Substitutions in an antibody Fv against a DUF3850 domain-containing protein

Target sequence: MPKIHDLKILPTYFDDVAKGRKTFELRFDDRGYFEGDLLLLREWENGTYTGRRVVVKVTYILKGFDGLKDGWVILSIKRVKGGLK

Starting Fv, with VH and VL each numbered sequentially: VH: QVQLPESGPRLVKPSETLSLTCSVSGESISNDDNEWTWIRQHPGKGLEWIGNIQSSGKTNYSPSLKTRLTISIDTSKNQFYLRLNSATAADTAVYYCARIAFDFSGSSSGSRDRVVWGQGTTVTVSS VL: DIVMTQSPLSLPVTPGEPASISCRSSQSVVADDGWSDVDWYLQKPGQSPQLLIYLNLFLISGVPDRFSGSGSGTYFTLKISRVEAEDVGVYYCMQSYPRYYTFGQGTKVEIK

Backbone model:
Amino acid sequence: MPKIHDLKILPTYFDDVAKGRKTFELRFDDRGYFEGDLLLLREWENGTYTGRRVVVKVTYILKGFDGLKDGWVILSIKRVKGGLK
Amino acid sequence: QVQLPESGPRLVKPSETLSLTCSVSGESISNDDNEWTWIRQHPGKGLEWIGNIQSSGKTNYSPSLKTRLTISIDTSKNQFYLRLNSATAADTAVYYCARIAFDFSGSSSGSRDRVVWGQGTTVTVSS
Amino acid sequence: DIVMTQSPLSLPVTPGEPASISCRSSQSVVADDGWSDVDWYLQKPGQSPQLLIYLNLFLISGVPDRFSGSGSGTYFTLKISRVEAEDVGVYYCMQSYPRYYTFGQGTKVEIK
């Protein structure tokens, strides 16, 4: 079963992900991300969660790349609909 | 390891204020990833969510309790509080505090639990 | 206000048999993205409740895969494919959409 990871996202990045413009996330991998995992991105602003969220699927992981600091990864992401099938 | 012991008077007279304290250890209450939560369980019945507070001071209250309810936070004592005015016998319950994490991960390796519960404290409202 | 209604309220089961618990919300608890804000809890005798299923679909670490959630909109189901003695206790659904939480009444599962 794929895992789901709840993460903060700032409002401007939230909008770009929700519109499909931002198709990646740069994260420190303290969670153990795998391809096929889901990210629940919760909008967070000024010390509180706003209540908005978007769910994305991890489609590819770039790690161990020379231009990334150790432990940091780039996650390719795609929005996914909930269980309305 | 996060722990959330509840404390306060176990007997409250009708019309008086029910007041409880949740003392948080193993985690800072200033962590803005959490909802600091009160839940109660009536005798022989199920769970009822009361309300929560975030470290910012933002609260959400159960609509049925909202007019009598205050939840507050004291970051210097690492505590949050429940105050329920005008107590009646219907307020007799086991009261739990809980922490609900918004940075939850389904991984078992090193990730925080989504929900941590206190052990509960019984409050009886009786004359 | 959102009301969560569970059925049945009492569920005697035979070990090895399947079990099913339903939870109906008085209004939709589906967020704009189609995801349902419904969680499932188990309270074993003498214990605080424990989270089993997150967003009606995701098993919490350590929860056996005989547990599953399904449904959407206003109707949600928790299923146990093969009940074991350790599964006894009271099961609650809980919704968190949009801003406050509501528990169902609970379903007591016990071995008959």
């Amino acid at each position: 079963m794929p895992k789901i990871h709840d993460l903060k996202i700032l409002p401007t990045y939230f909008d770009d992900v929700a519109k499909g413009r931002k198709t990646f996330e740069l994260r420190f991998d303290d969670r153990g991300y795998f391809e096929g995992d889901l990210l629940l991105l919760r909008e967070w602003e000024n010390g509180t969660y706003t209540g908005r969220r978007v769910v994305v699927k991890v489609t590819y992981i770039l790690k161990g790349f020379d231009g990334l600091k150790d432990g940091w990864v780039i996650l390719s992401i795609k929005r996914v609909k909930g269980g309305l099938k | 390891q996060v722990q959330l012991p509840e404390s306060g008077p176990r007997l409250v007279k009708p019309s008086e204020t029910l007041s409880l304290t949740c003392s948080v250890s193993g985690e800072s209450i200033s962590n803005d990833d959490n909802e600091w939560t009160w839940i109660r369980q009536h005798p022989g019945k199920g769970l009822e969510w009361i309300g929560n507070i975030q470290s910012s001071g933002k609260t959400n209250y159960s609509p049925s309790l909202k007019t009598r309810l205050t939840i507050s936070i004291d970051t210097s004592k690492n505590q949050f509080y429940l105050r329920l005015n005008s107590a009646t016998a219907a307020d007799t319950a086991v009261y739990y505090c809980a922490r609900i994490a918004f940075d939850f991960s389904g991984s078992s390796s090193g990730s925080r639990d989504r929900v941590v519960w206190g052990q509960g404290t019984t409050v009886t409202v009786s004359s | 206000d959102i009301v969560m209604t569970q059925s049945p309220l009492s569920l005697p089961v035979t070990p090895g048999e399947p079990a099913s618990i339903s939870c109906r919300s008085s209004q939709s608890v589906v967020a704009d993205d189609g995801w349902s804000d419904v969680d499932w809890y188990l309270q074993k005798p003498g214990q605080s409740p424990q989270l089993l299923i997150y967003l009606n679909l995701f098993l919490i670490s350590g929860v056996p895969d005989r547990f599953s959630g399904s449904g959407s909109g206003t109707y949600f189901t928790l299923k146990i494919s093969r009940v074991e003695a350790e599964d006894v206790g009271v099961y609650y659904c809980m919704q968190s959409y949009p801003r406050y939480y509501t528990f169902g009444q609970g379903t007591k599962v016990e071995i008959k």

All structures and binding outcomes below came from computation, not from experiment.

The VH D32A/D33G mutant scored far below the starting design. Both CDR-H1 aspartates had formed salt bridges with target Lys8, while VH Asp32 also packed against target Trp44 and VH Asp33 hydrogen-bonded to target Tyr49. The mutant could not be placed reliably on the target, perhaps because Lys8 had lost both acidic partners.

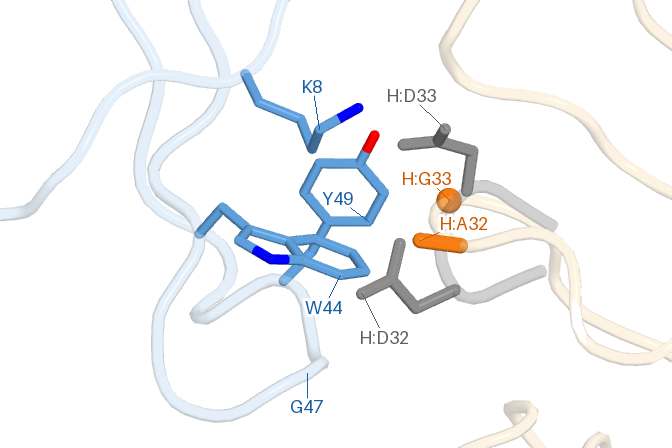
VH D32A/D33G near target Lys8, Trp44 and Tyr49, with old side chains gray, new ones orange and target residues blue. Dashes in these pictures mark polar contacts in a single prediction; some don't hold up in repeat predictions, and the text doesn't count them.

VH G106Y was predicted to bind more weakly than the starting design. The CDR-H3 glycine had made a backbone hydrogen bond with target Ile4. Tyrosine packed against Ile4 instead, apparently a poor exchange.

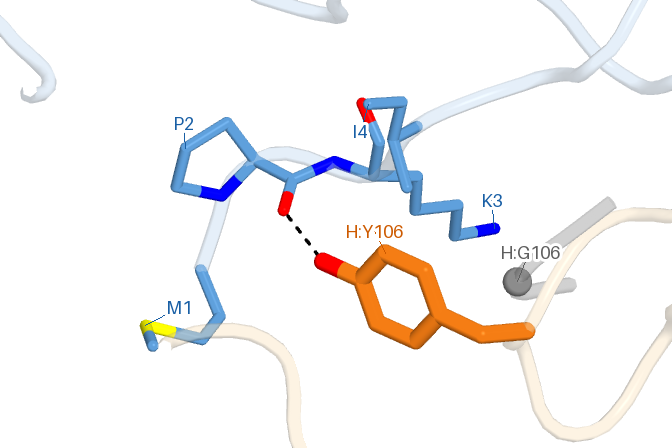
VH G106Y with target Met1, Pro2, Lys3 and Ile4.

VH G106R was also expected to reduce affinity. Arginine touched target Ile4 and hydrogen-bonded to the target Pro2 backbone, but the backbone bond with Ile4 disappeared, as did the salt bridge from VH Arg114 to target Asp6. The loop seemed to accommodate a large side chain poorly here.

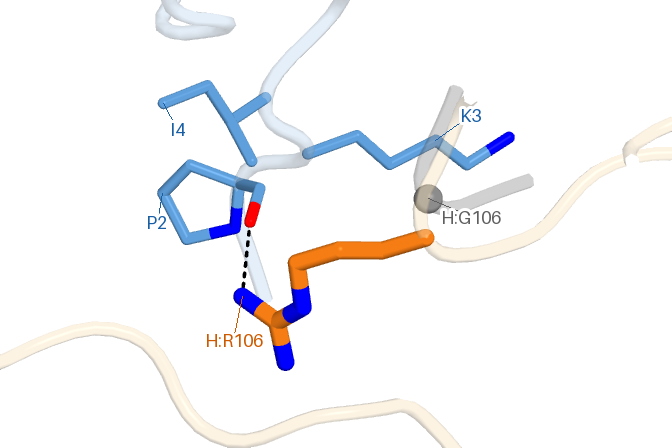
VH G106R with target Pro2, Lys3 and Ile4.

VH Q54E/F104H scored below the starting design. In CDR-H2, VH Glu54 kept the glutamine's hydrogen bond to target Thr48. In CDR-H3, VH His104 kept the backbone bond with target Asp6 and added contacts with Asp6 and Arg31. However, VH Ser105 and Gly106 lost their hydrogen bonds to target His5 and Ile4, which may have outweighed the gains.

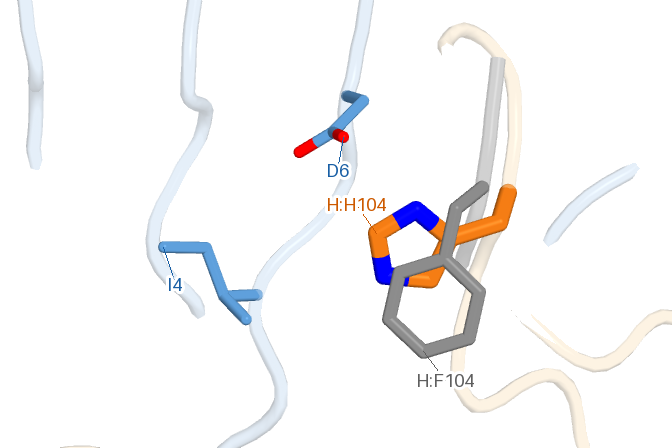
VH F104H with target Ile4 and Asp6.

VH S111H with VL F58V was expected to enhance affinity, and became the best design so far. The CDR-H3 serine had made no stable contact, whereas histidine packed against target Arg31 and hydrogen-bonded to it. In CDR-L2, valine kept the phenylalanine's contact with target Ile4 but no longer reached Leu38. VH Asp103 gained a salt bridge with target Arg31 and a backbone bond to Asp6, and VH Phe104 now touched Ile4, while VH Asp32 and Gln54 lost their contacts. A better-seated CDR-H3 was a plausible cause, though this pair alone could not show which substitution mattered.

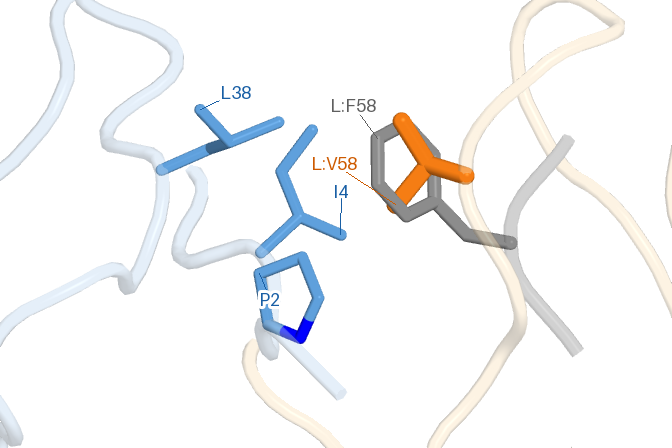
VL F58V with target Pro2, Ile4 and Leu38.

Adding VL L57E gave a mutant predicted to bind more tightly still. The CDR-L2 leucine had only grazed target Gly83, whereas glutamate hydrogen-bonded to its backbone. A carboxylate can accept a bond from a backbone amide, which probably suited this loop near the target's C-terminus better than a hydrocarbon did. This mutant, with all three substitutions, became the best design so far and the basis for comparison.

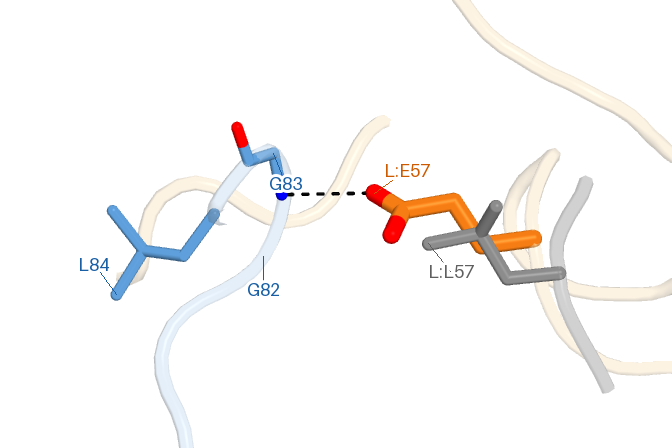
VL L57E with target Gly82, Gly83 and Leu84.

VL V58F/Y101K scored far below the best design so far. The restored VL Phe58 reached target Leu38 as well as Ile4, and neither residue at VL 101, in CDR-L3, made a lasting contact. VH Asp32 regained target Lys8 and Trp44, but VH Asp103 lost its bonds to Asp6, Lys8 and Arg31, suggesting that CDR-H3 had been unsettled.

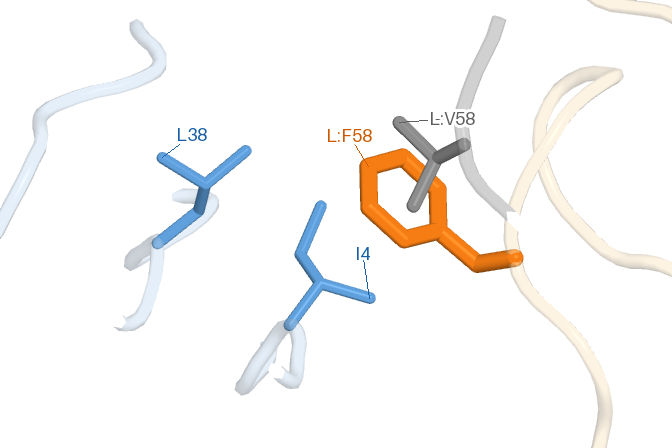
VL V58F with target Ile4 and Leu38.

VH G106A was expected to reduce affinity. In the best design so far, the glycine had no stable contact. Alanine restored the backbone bond with target Ile4, while VH Ser109 lost its packing against target Lys3. Since tyrosine, arginine and alanine all fared worse, the loop may have needed glycine's conformational freedom more than any particular contact.

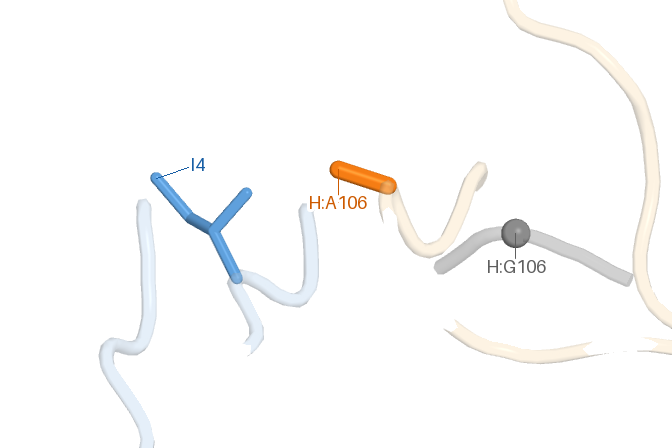
VH G106A with target Ile4.

Weaker binding was predicted for VL W35F/V58F. The CDR-L1 tryptophan had lain against target Val55, Val80, Lys81 and Gly82, hydrogen-bonding to the Val80 backbone and, through its own backbone, to Arg53. Phenylalanine, which lacks the indole NH, kept much of the packing and reached target Leu38, but made neither bond. VL Phe58 also touched Leu38, and VH Asp103 again lost its three polar contacts. The cost could not be assigned to either substitution.

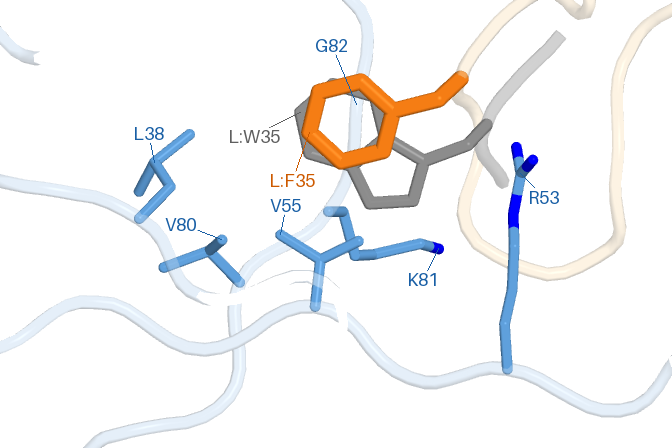
VL W35F with target Leu38, Arg53, Val55, Val80, Lys81 and Gly82.

VL V58F alone scored below the best design so far, showing that valine itself was favored in this background. Phenylalanine added target Leu38 to the Ile4 contact, and VH Gly106 and Ser107 gained contacts. However, VH Phe104 left target Ile4, and VH Ser105 lost its packing on His5 and its bond to Arg31. The larger ring may have competed with CDR-H3 for room around Ile4.

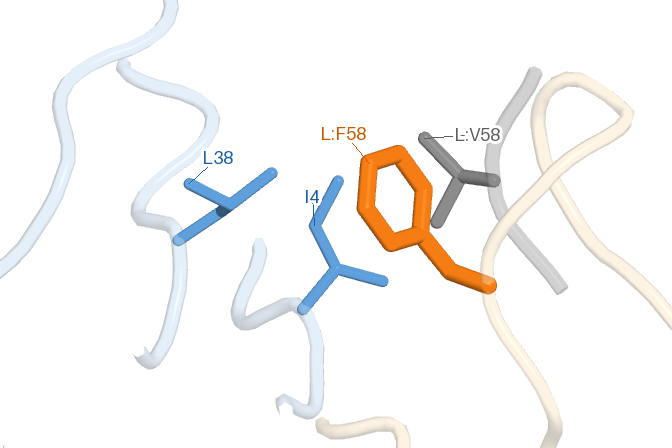
VL V58F with target Ile4 and Leu38.

VH G106A with VL W35F was predicted to bind much more weakly. The Fv shifted on the target, and VL Phe35 lay against target Ile4, Leu38, Val55 and Gly83 without either of the tryptophan's hydrogen bonds. VH Ala106 bonded to the Ile4 backbone, but VH Asp103 lost target Asp6 and Lys8. The drop exceeded that for G106A alone, consistent with tryptophan helping to hold the Fv in position.

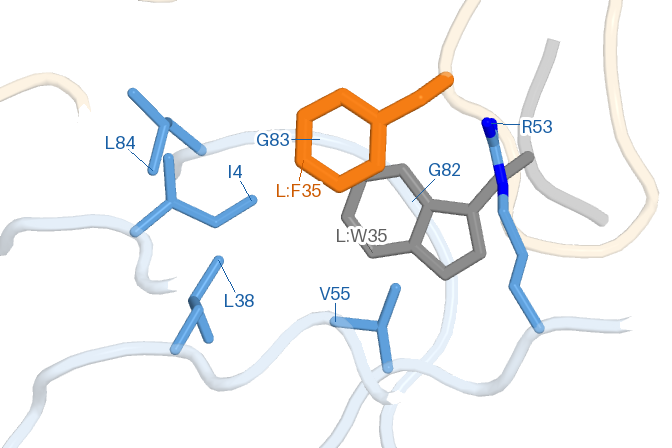
VL W35F with target Ile4, Leu38, Arg53, Val55, Gly82, Gly83 and Leu84.

A large loss of affinity was expected for VH F102W/F104G in CDR-H3. VH Trp102 packed against target Arg42 and Tyr49, just as phenylalanine had. VH Gly104 gave up the packing on target Ile4 and Asp6 and the backbone bond with Asp6, leaving only glancing contacts. VH Ser105 also lost its bond to target His5. Removing the ring probably loosened the loop's hold on this strand, although the tryptophan may have contributed.

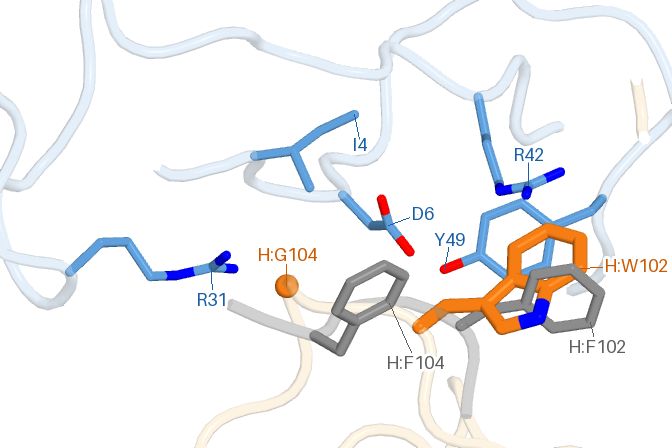
VH F102W/F104G with target Ile4, Asp6, Arg31, Arg42 and Tyr49.

VH A101S/F102W likewise scored far below the best design so far. Serine, like alanine, only brushed target Asp6, and tryptophan again kept Arg42 and Tyr49, so the direct contacts did not explain the drop. Elsewhere, VH Asp103 lost its backbone bond to target Asp6, and VH Ser109 left Lys3 and Arg31. Both F102W mutants fared poorly, hinting that the bulkier ring distorted the loop, but it was never tested alone.

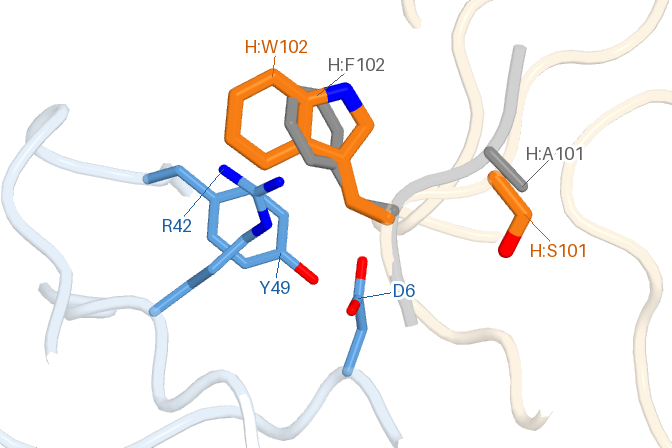
VH A101S/F102W with target Asp6, Arg42 and Tyr49.

VH S105L with VL Y54F was expected to reduce affinity sharply. The CDR-H3 serine had hydrogen-bonded to target His5 and Arg31, whereas leucine only packed against Ile4. At VL framework position 54, phenylalanine kept target Leu40 but lost Ile4 and the tyrosine's hydrogen bond to Arg42. VH Phe104 also lost its backbone bond with target Asp6. Removing two hydroxyls from beside polar partners was the likely cost.

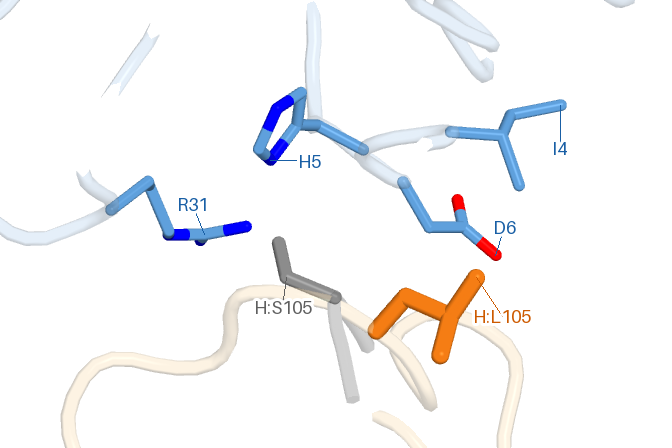
VH S105L with target Ile4, His5, Asp6 and Arg31.

The VL D33Y mutant was predicted to bind more weakly. This CDR-L1 aspartate had formed a salt bridge with target Arg53. Tyrosine kept the backbone bond with target Gly82 and packed along Arg79, Val80 and Lys81, but the salt bridge was gone, as were the polar contacts of VH Asp103. Charge pairing appeared more useful here than extra surface.

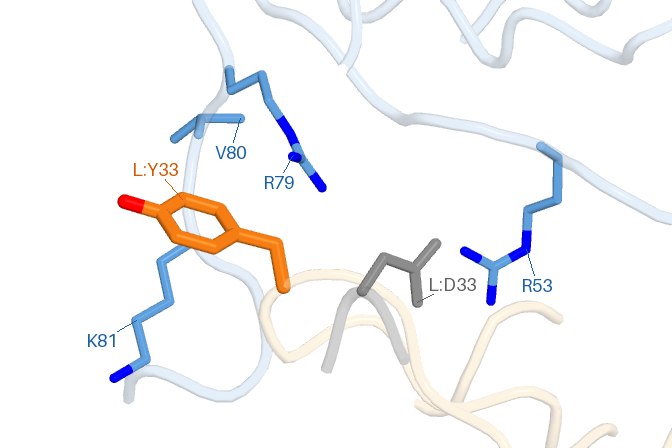
VL D33Y with target Arg53, Arg79, Val80 and Lys81.

VH D103I/S109M scored far below the best design so far. The aspartate had bridged target Lys8 and Arg31 and made a backbone bond to Asp6, while isoleucine offered only packing against Asp6, Leu7 and Tyr49. The serine had rested on target Lys3 and Arg31, but methionine merely skimmed Asp30 and Arg31. VH His111 also lost its bond to target Arg31. Losing an acid between two basic residues was a plausible cause, though its share was not isolated.

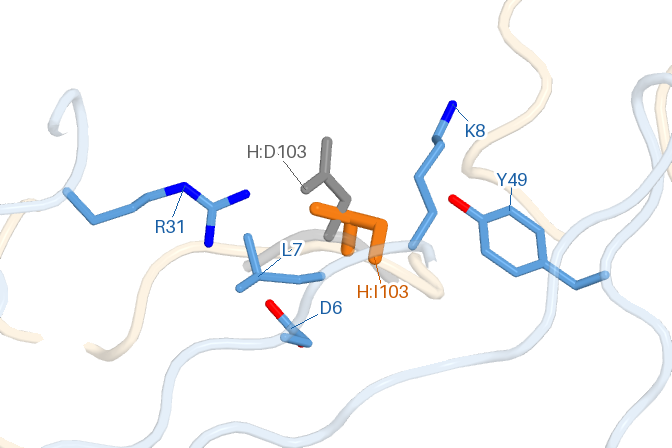
VH D103I with target Asp6, Leu7, Lys8, Arg31 and Tyr49.

The best design overall carried VH S111H and VL L57E/F58V. It scored far above the starting design and had a confidently predicted interface.

Final Fv: VH: QVQLPESGPRLVKPSETLSLTCSVSGESISNDDNEWTWIRQHPGKGLEWIGNIQSSGKTNYSPSLKTRLTISIDTSKNQFYLRLNSATAADTAVYYCARIAFDFSGSSSGHRDRVVWGQGTTVTVSS VL: DIVMTQSPLSLPVTPGEPASISCRSSQSVVADDGWSDVDWYLQKPGQSPQLLIYLNEVLISGVPDRFSGSGSGTYFTLKISRVEAEDVGVYYCMQSYPRYYTFGQGTKVEIK

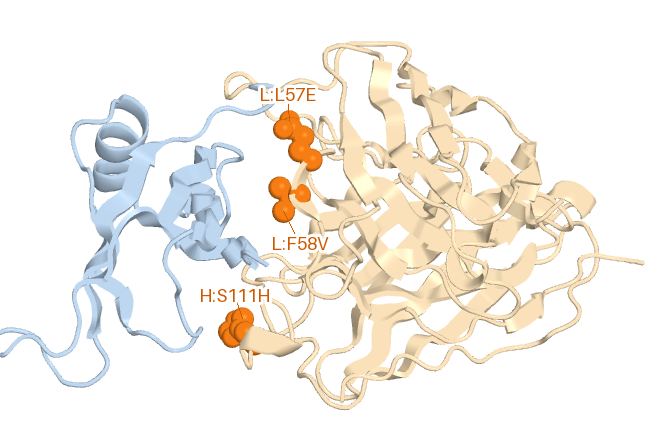
The final complex, with the target pale blue, the Fv pale orange and side chains that differ from the start as orange spheres.

The predictions favored acids facing the target's basic residues: VH Asp33 and Asp103 at Lys8, VH Asp103 at Arg31, and VL Asp33 and Asp37 at Arg53. They also favored a CDR-H3 lying along target Lys3 to Asp6, with phenylalanine at VH 102 and 104, small polar residues at VH 105 and 109, glycine at VH 106, and histidine at VH 111 against target Arg31. In VL, the preferred design placed Trp35 against target Val55 and Val80 to Gly82, the Tyr54 hydroxyl at target Arg42, Glu57 at the target Gly83 backbone, and a compact Val58 on target Ile4.

Single substitutions supported the choices at VH 106 and VL 33, 57 and 58; the rest relied on combined substitutions or modelled contacts. The predictions argued against adding a side chain at VH 106, enlarging VL 58, or trading charged and hydroxyl contacts for hydrophobic bulk. New packing rarely helped when it came at the expense of CDR-H3's hold on the target.